# Substitutions in a minibinder against an Acinetobacter tetratricopeptide repeat protein

A tyrosine on a loop stands out in this site, offering both an aromatic face and a hydroxyl group beside helices rich in leucine and isoleucine. It belongs to the target, a tetratricopeptide repeat protein from an unclassified Acinetobacter, possibly represented here by a single domain.

Target sequence: MLKPKSVGLGNLVAINNLADKYEYGLDVPLDLDMAIELYQQVAGQVIVADLSLGRMYLEGRGVERDLASARKHLNVVLDARISRTDEMRVEAMQLIASFTEDNPLQQAQYFLKNARDYSIDQINDQIRKIDSFYI

Starting 78-residue minibinder: SRRKLKEAFEEVFEELASNIGEFPSVEDVEKEFQKKAEEVREELRGEYSEEQFEYYKTKYHLELLREFVEYQEEKEKQ

A model of the two together, with the target as the first chain:
Amino acid sequence: MLKPKSVGLGNLVAINNLADKYEYGLDVPLDLDMAIELYQQVAGQVIVADLSLGRMYLEGRGVERDLASARKHLNVVLDARISRTDEMRVEAMQLIASFTEDNPLQQAQYFLKNARDYSIDQINDQIRKIDSFYI
Amino acid sequence: SRRKLKEAFEEVFEELASNIGEFPSVEDVEKEFQKKAEEVREELRGEYSEEQFEYYKTKYHLELLREFVEYQEEKEKQ
């Protein structure tokens, strides 16, 4: 497998773009292992790579689903010095909220904002979770 | 103060639930609930932690939505 050479900032972005090509099979055969390896080489320096890794760990795409690793990478996006309204920051916040098992209150608040149809069972599940956490 | 906050949200819930059939949509119920919740926040400012407030607000928001869904389901059975 081709390994990227030692790089400056522009080359780091090129590594991320190559990872993206492997993730989606663009001009190369789809190869999720290679995509992850390349994303990991630039994570922490190319923020979009952290966003991509965060989604992949959350979805179990190319790696076993691992919420701790997903949170780690998504927090790098949240800690980046970018605008509060930047689409990457907004997405990272939404992804973290979707699986925040240690904060059922935040899960319930996102359920209230994002669910289009409410069932009694879904509502009762949310109530049970926040009551268990606070009682 | 936690007891006082719980009672305030219970009163909001009882008022809105008693009139649940007058709301044409879940969005209208939610809008009115948000207004009442902000009134509770201002009335009791300084008497609770932000975490306590968000718990009761979220809990009674969920209970009010349950009331609305139950009302709609019962109406459809008739």

All structures and binding effects here are computational predictions, with no experimental measurements behind them.

The binder's third helix initially runs along the target's helical surface, while Val26 and Glu30 of its second helix meet that loop tyrosine, Tyr118. Residues discussed with numbers above 100 belong to the target, and the others to the binder. Each round makes one substitution in the parent sequence, the best design so far.

## Round 1: Asparagine in place of Tyr55

Asparagine in place of Tyr55, on the third helix, is predicted to weaken binding. The tyrosine packs against the target's Ile130 and Tyr134 and hydrogen-bonds to Asp131, whereas asparagine keeps only the Tyr134 contact. Binder Glu51 also loses Tyr134, and Thr58 its hydrogen bond to Gln109. New packing against Ile135 and Ile127 apparently does not compensate, and the tyrosine stays.

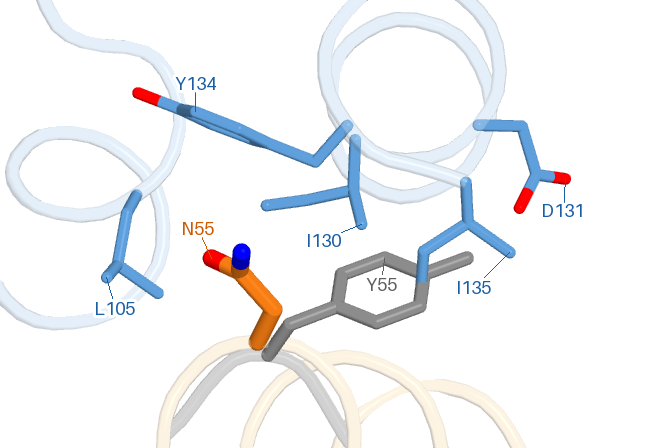
Asparagine (orange) in place of Tyr55 (gray), with target residues in blue, including Ile130, Asp131 and Tyr134. Only one of the repeated predictions is pictured each time, with dashes for its possible hydrogen bonds; the discussion ignores those that don't recur across predictions.

## Round 2: Leucine in place of Thr58

Predicted affinity is essentially unchanged with leucine in place of Thr58. Both third-helix residues pack against the target's Leu105, Ala108 and Gln109, but leucine has no hydroxyl to bond with Gln109. That bond seems dispensable, or perhaps the extra nonpolar surface offsets its loss. Threonine is kept.

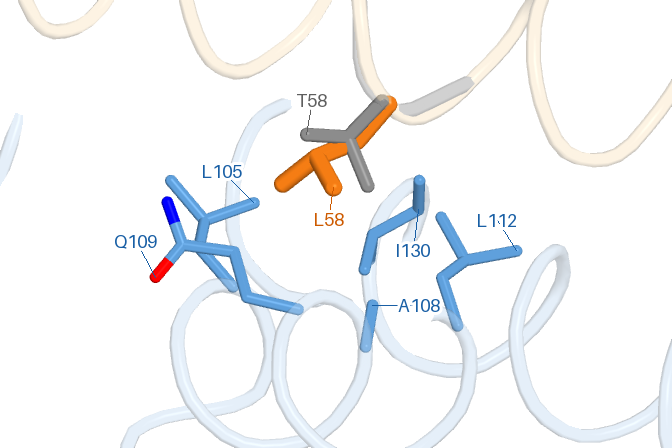
Leucine in place of Thr58 near target Leu105, Ala108 and Gln109, with the old binder laid onto the new pose.

## Round 3: Histidine in place of Leu65

With histidine in place of Leu65, predicted binding is weaker. Leucine lies against the target's Tyr118 from the third helix, and histidine retains that contact while adding Ile123. The contacts alone do not explain the decline, though partly burying a polar ring may be costly. Leucine remains.

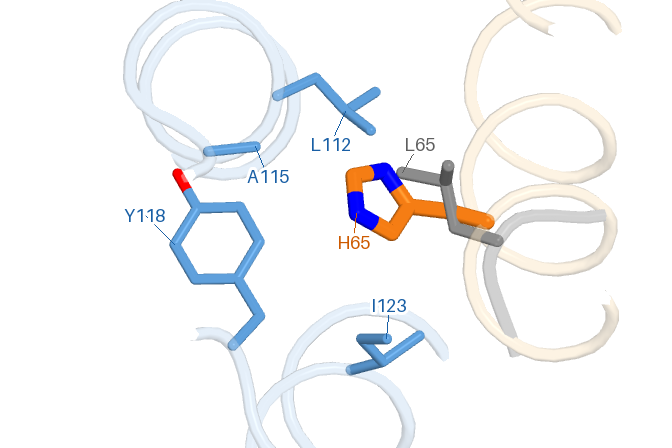
Histidine in place of Leu65, beside target Tyr118 and Ile123.

## Round 4: Phenylalanine in place of Arg66

Phenylalanine in place of Arg66 is disfavored by the calculation. This third-helix arginine packs against the target's Ile123 and hydrogen-bonds to Asn124. The ring instead touches Ile120 and Asn124, and it cannot supply the bond. Losing both of arginine's interactions plausibly accounts for the result, and the parent sequence stands.

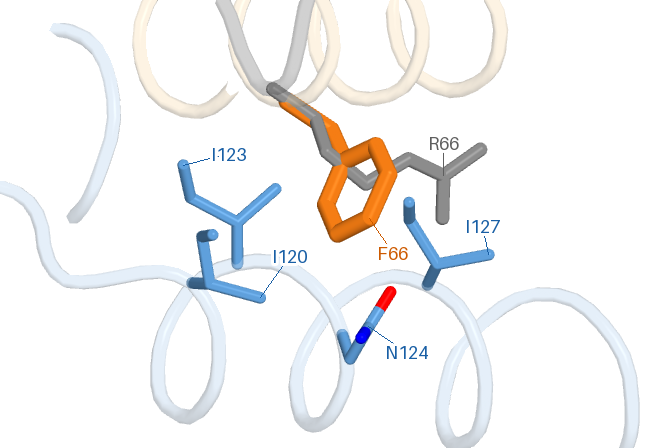
Phenylalanine in place of Arg66, near target Ile120, Ile123 and Asn124.

## Round 5: Lysine in place of Leu62

Lysine in place of Leu62 is predicted to weaken binding greatly. From the middle of the third helix, leucine nestles among the target's Phe111, Leu112, Ile123, Gln126 and Ile127. The variant cannot be placed reliably on the target, so its contacts are unknown. A charge is probably hard to bury in this largely nonpolar pocket, and leucine stays.

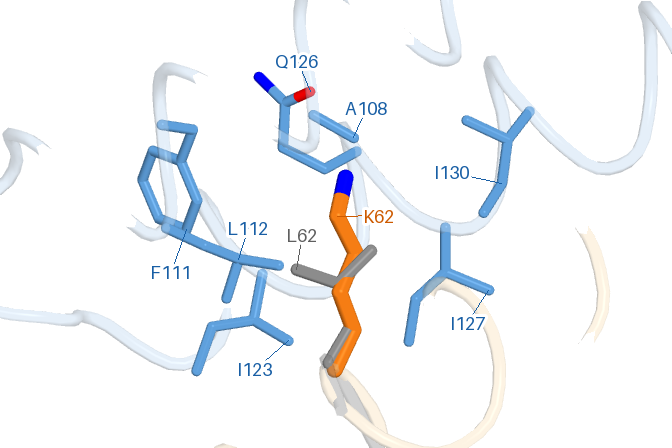
Lysine in place of Leu62 among target Phe111, Leu112, Ile123 and Ile127, with the variant laid onto the earlier design's pose.

## Round 6: Phenylalanine in place of Glu70

Phenylalanine in place of Glu70 leaves predicted binding about the same. Either side chain rests against the target's Ile120, at one end of the third helix's contact strip. A ring might seem the natural partner for isoleucine, but this peripheral contact may bury too little to matter. Glutamate is retained.

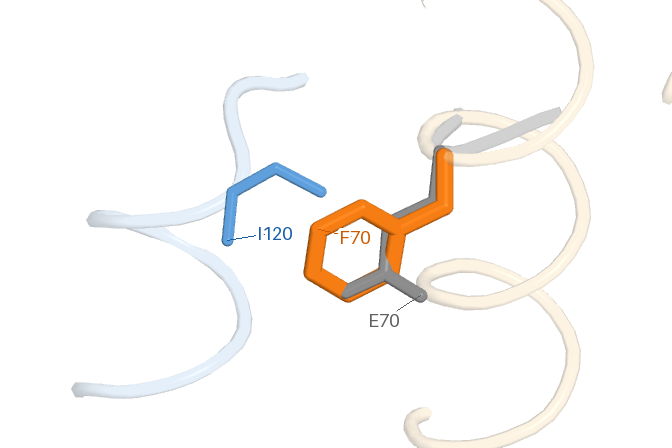
Phenylalanine in place of Glu70, next to target Ile120.

## Round 7: Arginine in place of Glu54

The calculation is indifferent to arginine in place of Glu54. Glutamate hydrogen-bonds to the target's Gln109 from the third helix, while arginine only grazes Gln109 and Leu105. Exposed hydrogen bonds compete with water, which may explain why this one is not missed. The substitution is not adopted.

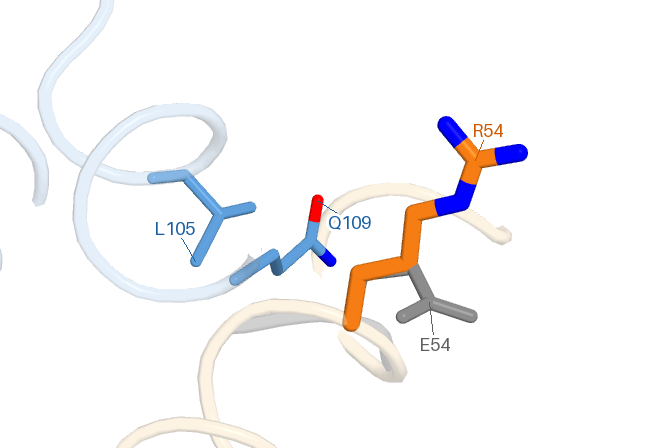
Arginine in place of Glu54, near target Leu105 and Gln109.

## Round 8: Tyrosine in place of Leu62

Predicted affinity decreases with tyrosine in place of Leu62. Tyrosine keeps all of leucine's pocket contacts, packs against the target's Ala108 and hydrogen-bonds to its backbone, while binder Thr58 loses Ala108. More contacts need not mean a better fit: the larger ring may crowd its neighbor or bury its hydroxyl unfavorably. Together with lysine, it suggests a pocket suited to a compact nonpolar residue, and leucine remains.

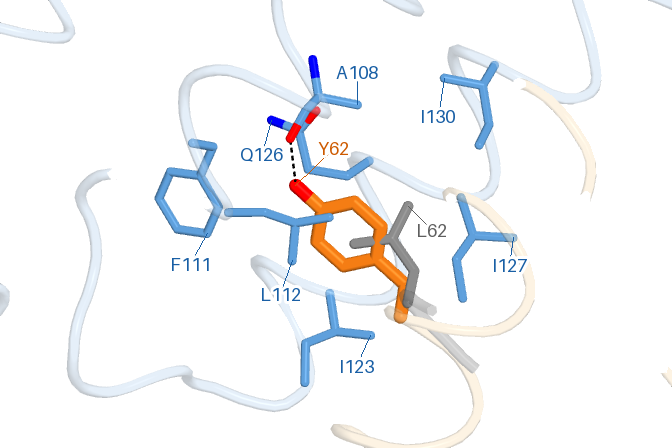
Tyrosine in place of Leu62, with target Ala108, Phe111, Leu112, Ile123 and Ile127.

## Round 9: Arginine in place of Glu51

Arginine in place of Glu51 makes little difference to predicted affinity. Near the start of the third helix, glutamate both packs against and hydrogen-bonds to the target's Tyr134. Arginine keeps only the packing, so neither the bond nor the sign of the charge appears important. The parent sequence is unchanged.

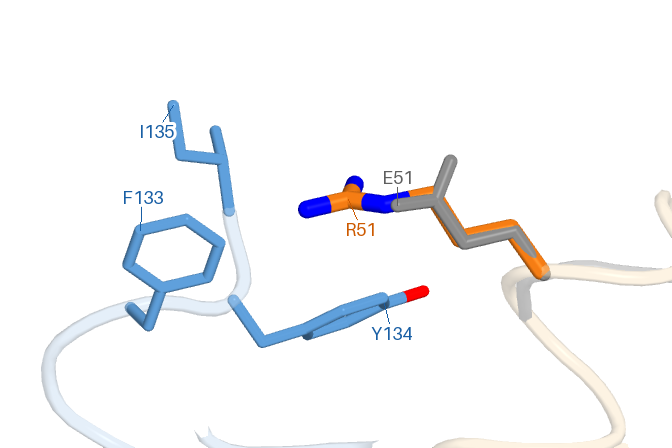
Arginine in place of Glu51, beside target Tyr134.

## Round 10: Lysine in place of Arg66

With lysine in place of Arg66, predicted binding holds level. Lysine preserves the packing on the target's Ile123 and the hydrogen bond to Asn124, and also touches Ile120. Unlike phenylalanine, both basic residues combine a flexible hydrocarbon stem with a hydrogen-bond donor, which seems to be what this position needs. Arginine stays.

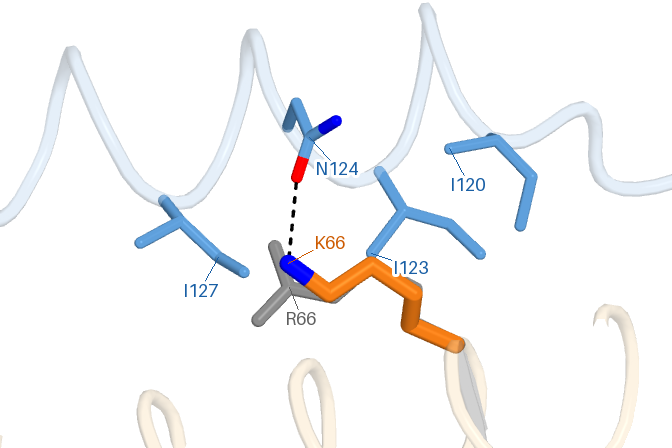
Lysine in place of Arg66 near target Ile120, Ile123 and Asn124, with the old binder laid onto the new pose.

## Round 11: Methionine in place of Glu51

Methionine in place of Glu51 is neither favored nor disfavored by the calculation. Like arginine, it gives up the hydrogen bond to the target's Tyr134 but still lies against that residue. Acidic, basic and nonpolar chains all appear adequate here, and glutamate is kept.

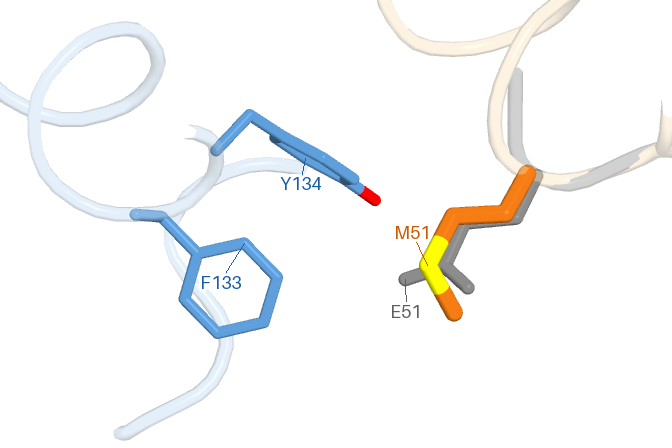
Methionine in place of Glu51, near target Phe133 and Tyr134.

## Round 12: Histidine in place of Glu30

Histidine in place of Glu30, on the second helix, is predicted to strengthen binding. Glutamate hydrogen-bonds to the target's Tyr118; histidine keeps that bond and adds one to the backbone of Leu112. Its ring nitrogens can donate and accept hydrogen bonds, and bridging helix and loop this way plausibly explains the gain. Binder Val69 also picks up Ile123. This design becomes the parent sequence.

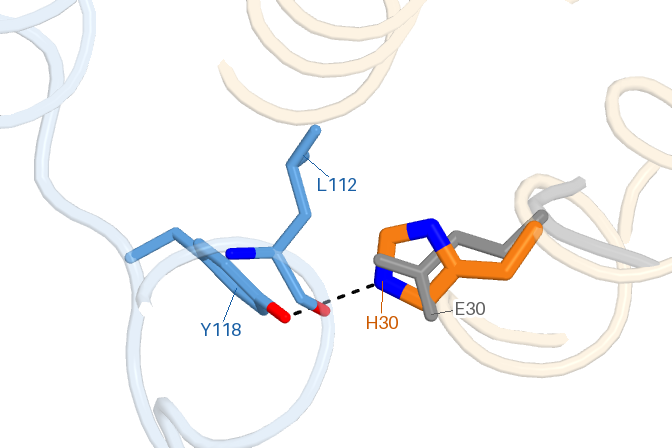
Histidine in place of Glu30 beside target Leu112 and Tyr118, with the old binder laid onto the new pose.

## Round 13: Alanine in place of Tyr55

Predicted affinity is higher with alanine in place of Tyr55. Alanine gives up the packing on the target's Ile130 and the bond to Asp131 but still touches Tyr134, and binder Tyr56 now reaches Ile135. Asparagine made similar changes and fared worse, although before His30 was present, so the contacts do not explain the gain. Alanine's preference for helices, which asparagine lacks, may contribute. Ala55 joins His30 in the parent sequence.

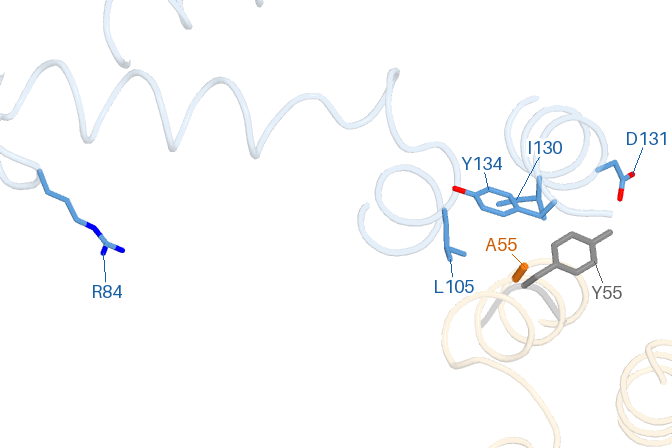
Alanine in place of Tyr55, near target Ile130, Asp131 and Tyr134.

## Round 14: Leucine in place of Glu63

Leucine in place of Glu63 produces no clear change in predicted affinity. The third-helix glutamate merely brushes the target's Ile127, whereas leucine packs against it. Binder Leu62 already covers part of that isoleucine, perhaps leaving little to gain. The substitution is not carried forward.

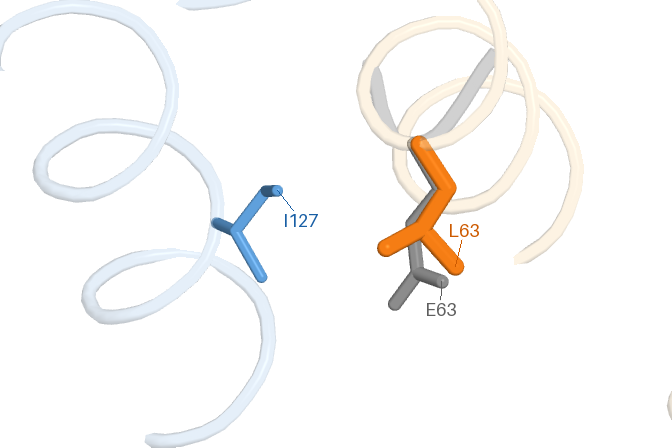
Leucine in place of Glu63, next to target Ile127.

## Round 15: Valine in place of Lys59

Predicted binding is weaker with valine in place of Lys59. Lysine forms a salt bridge from the third helix to the target's Asp131. Valine trades it for packing against Ile130 and Ile135, and binder Thr58 also gains Ile130. The charge pair appears to be worth more than this packing, so lysine stays.

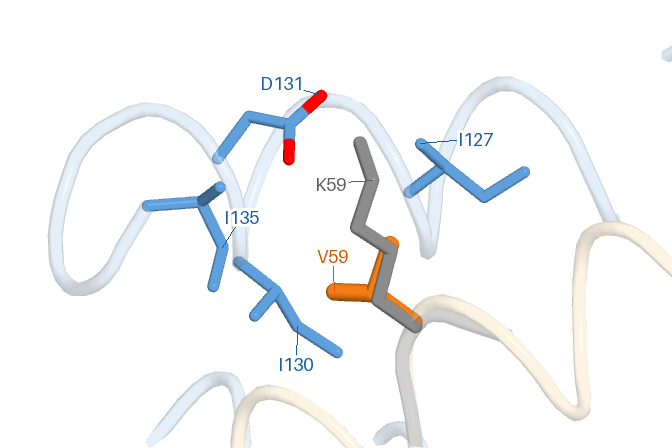
Valine in place of Lys59, near target Ile130, Asp131 and Ile135.

## Round 16: Histidine in place of Lys59

Histidine in place of Lys59 lowers predicted affinity. The salt bridge to the target's Asp131 becomes a hydrogen bond. Histidine is mostly uncharged at neutral pH, which suggests that the aspartate prefers a full positive charge to a simple donor. Lysine is retained.

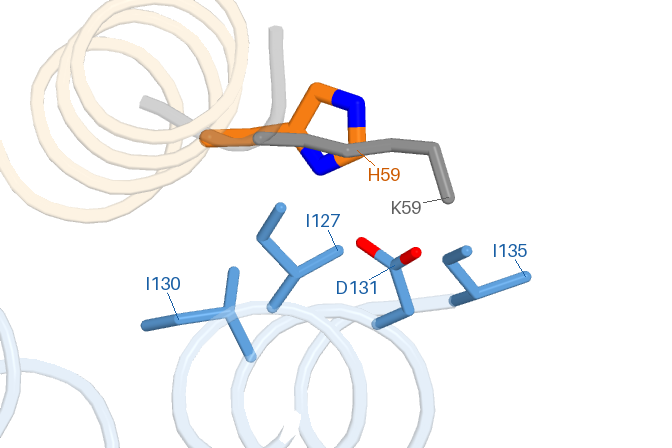
Histidine in place of Lys59, beside target Asp131.

## Round 17: Arginine in place of Glu70

Predicted binding barely moves with arginine in place of Glu70. Arginine leans on the target's Ile120 as glutamate does, while binder Val69 loses Ile123. With phenylalanine also neutral, this edge position seems insensitive to side-chain chemistry. Glutamate remains.

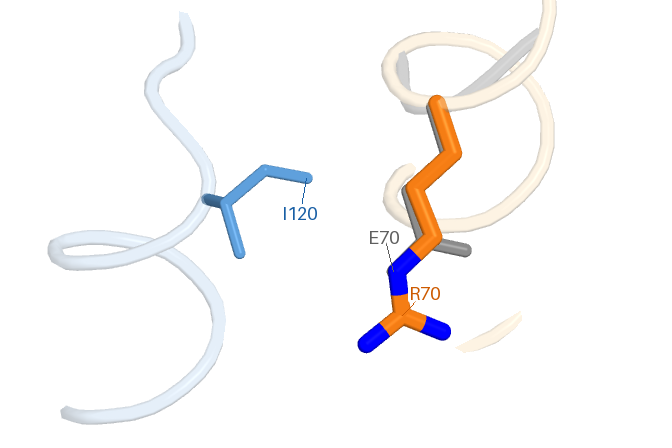
Arginine in place of Glu70, next to target Ile120.

## Round 18: Leucine in place of His30

Leucine in place of His30 is disfavored by the calculation. The hydrogen bonds to the target's Tyr118 and Leu112 backbone disappear, and leucine makes no lasting contact instead. This supports the inference that polar groups are what make position 30 useful, and histidine stays.

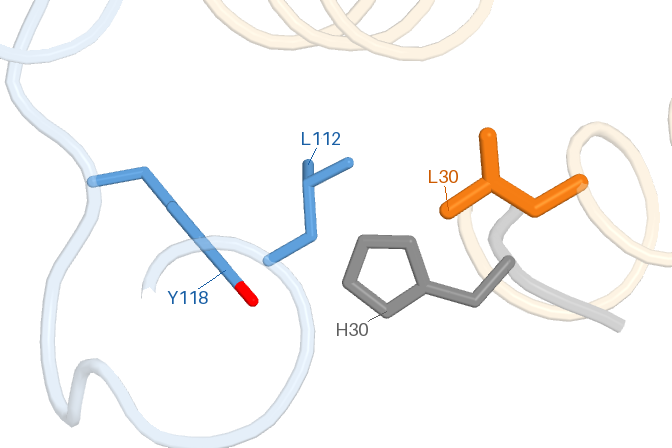
Leucine in place of His30, with target Leu112 and Tyr118.

## Round 19: Aspartate in place of Lys59

Predicted affinity decreases sharply with aspartate in place of Lys59. The salt bridge gives way to a negative charge close to the target's Asp131. Valine and histidine only lose the charge pairing, so added repulsion probably explains this larger drop. Lysine is kept.

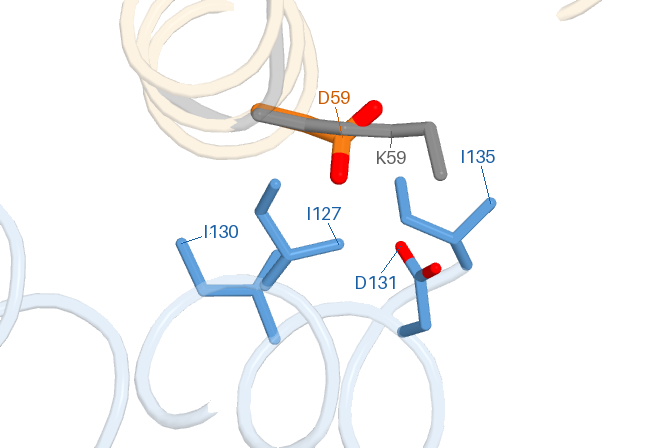
Aspartate in place of Lys59, near target Asp131.

## The design with His30 and Ala55

The best design carries histidine in place of Glu30 and alanine in place of Tyr55. Its interface is modelled with confidence, and its predicted binding is stronger than that of the starting design.

Final sequence: SRRKLKEAFEEVFEELASNIGEFPSVEDVHKEFQKKAEEVREELRGEYSEEQFEAYKTKYHLELLREFVEYQEEKEKQ

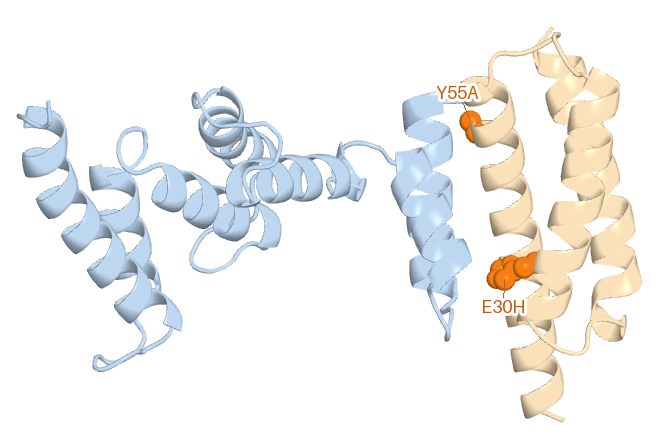
The final complex, with the target pale blue, the binder pale orange and the substituted side chains, His30 and Ala55, as orange spheres.

## What the target wants from a binder

The predictions favor a compact nonpolar residue at binder position 62, in the pocket around the target's Phe111, Leu112, Ile123 and Ile127, and a positive charge at 59 facing Asp131. At the Tyr118 loop, they favor histidine at 30, which also bonds to the Leu112 backbone, and leucine over histidine at 65. Position 66 suits arginine or lysine, reaching across Ile123 to Asn124, while alanine is the best residue tried at 55.

Positions 51, 54, 58, 63 and 70 tolerate the substitutions tried without a predicted gain. The calculations argue most strongly against lysine at 62 and aspartate at 59. They also discourage tyrosine at 62, asparagine at 55, and giving up the polar interactions at 30, 59 or 66 for nonpolar side chains.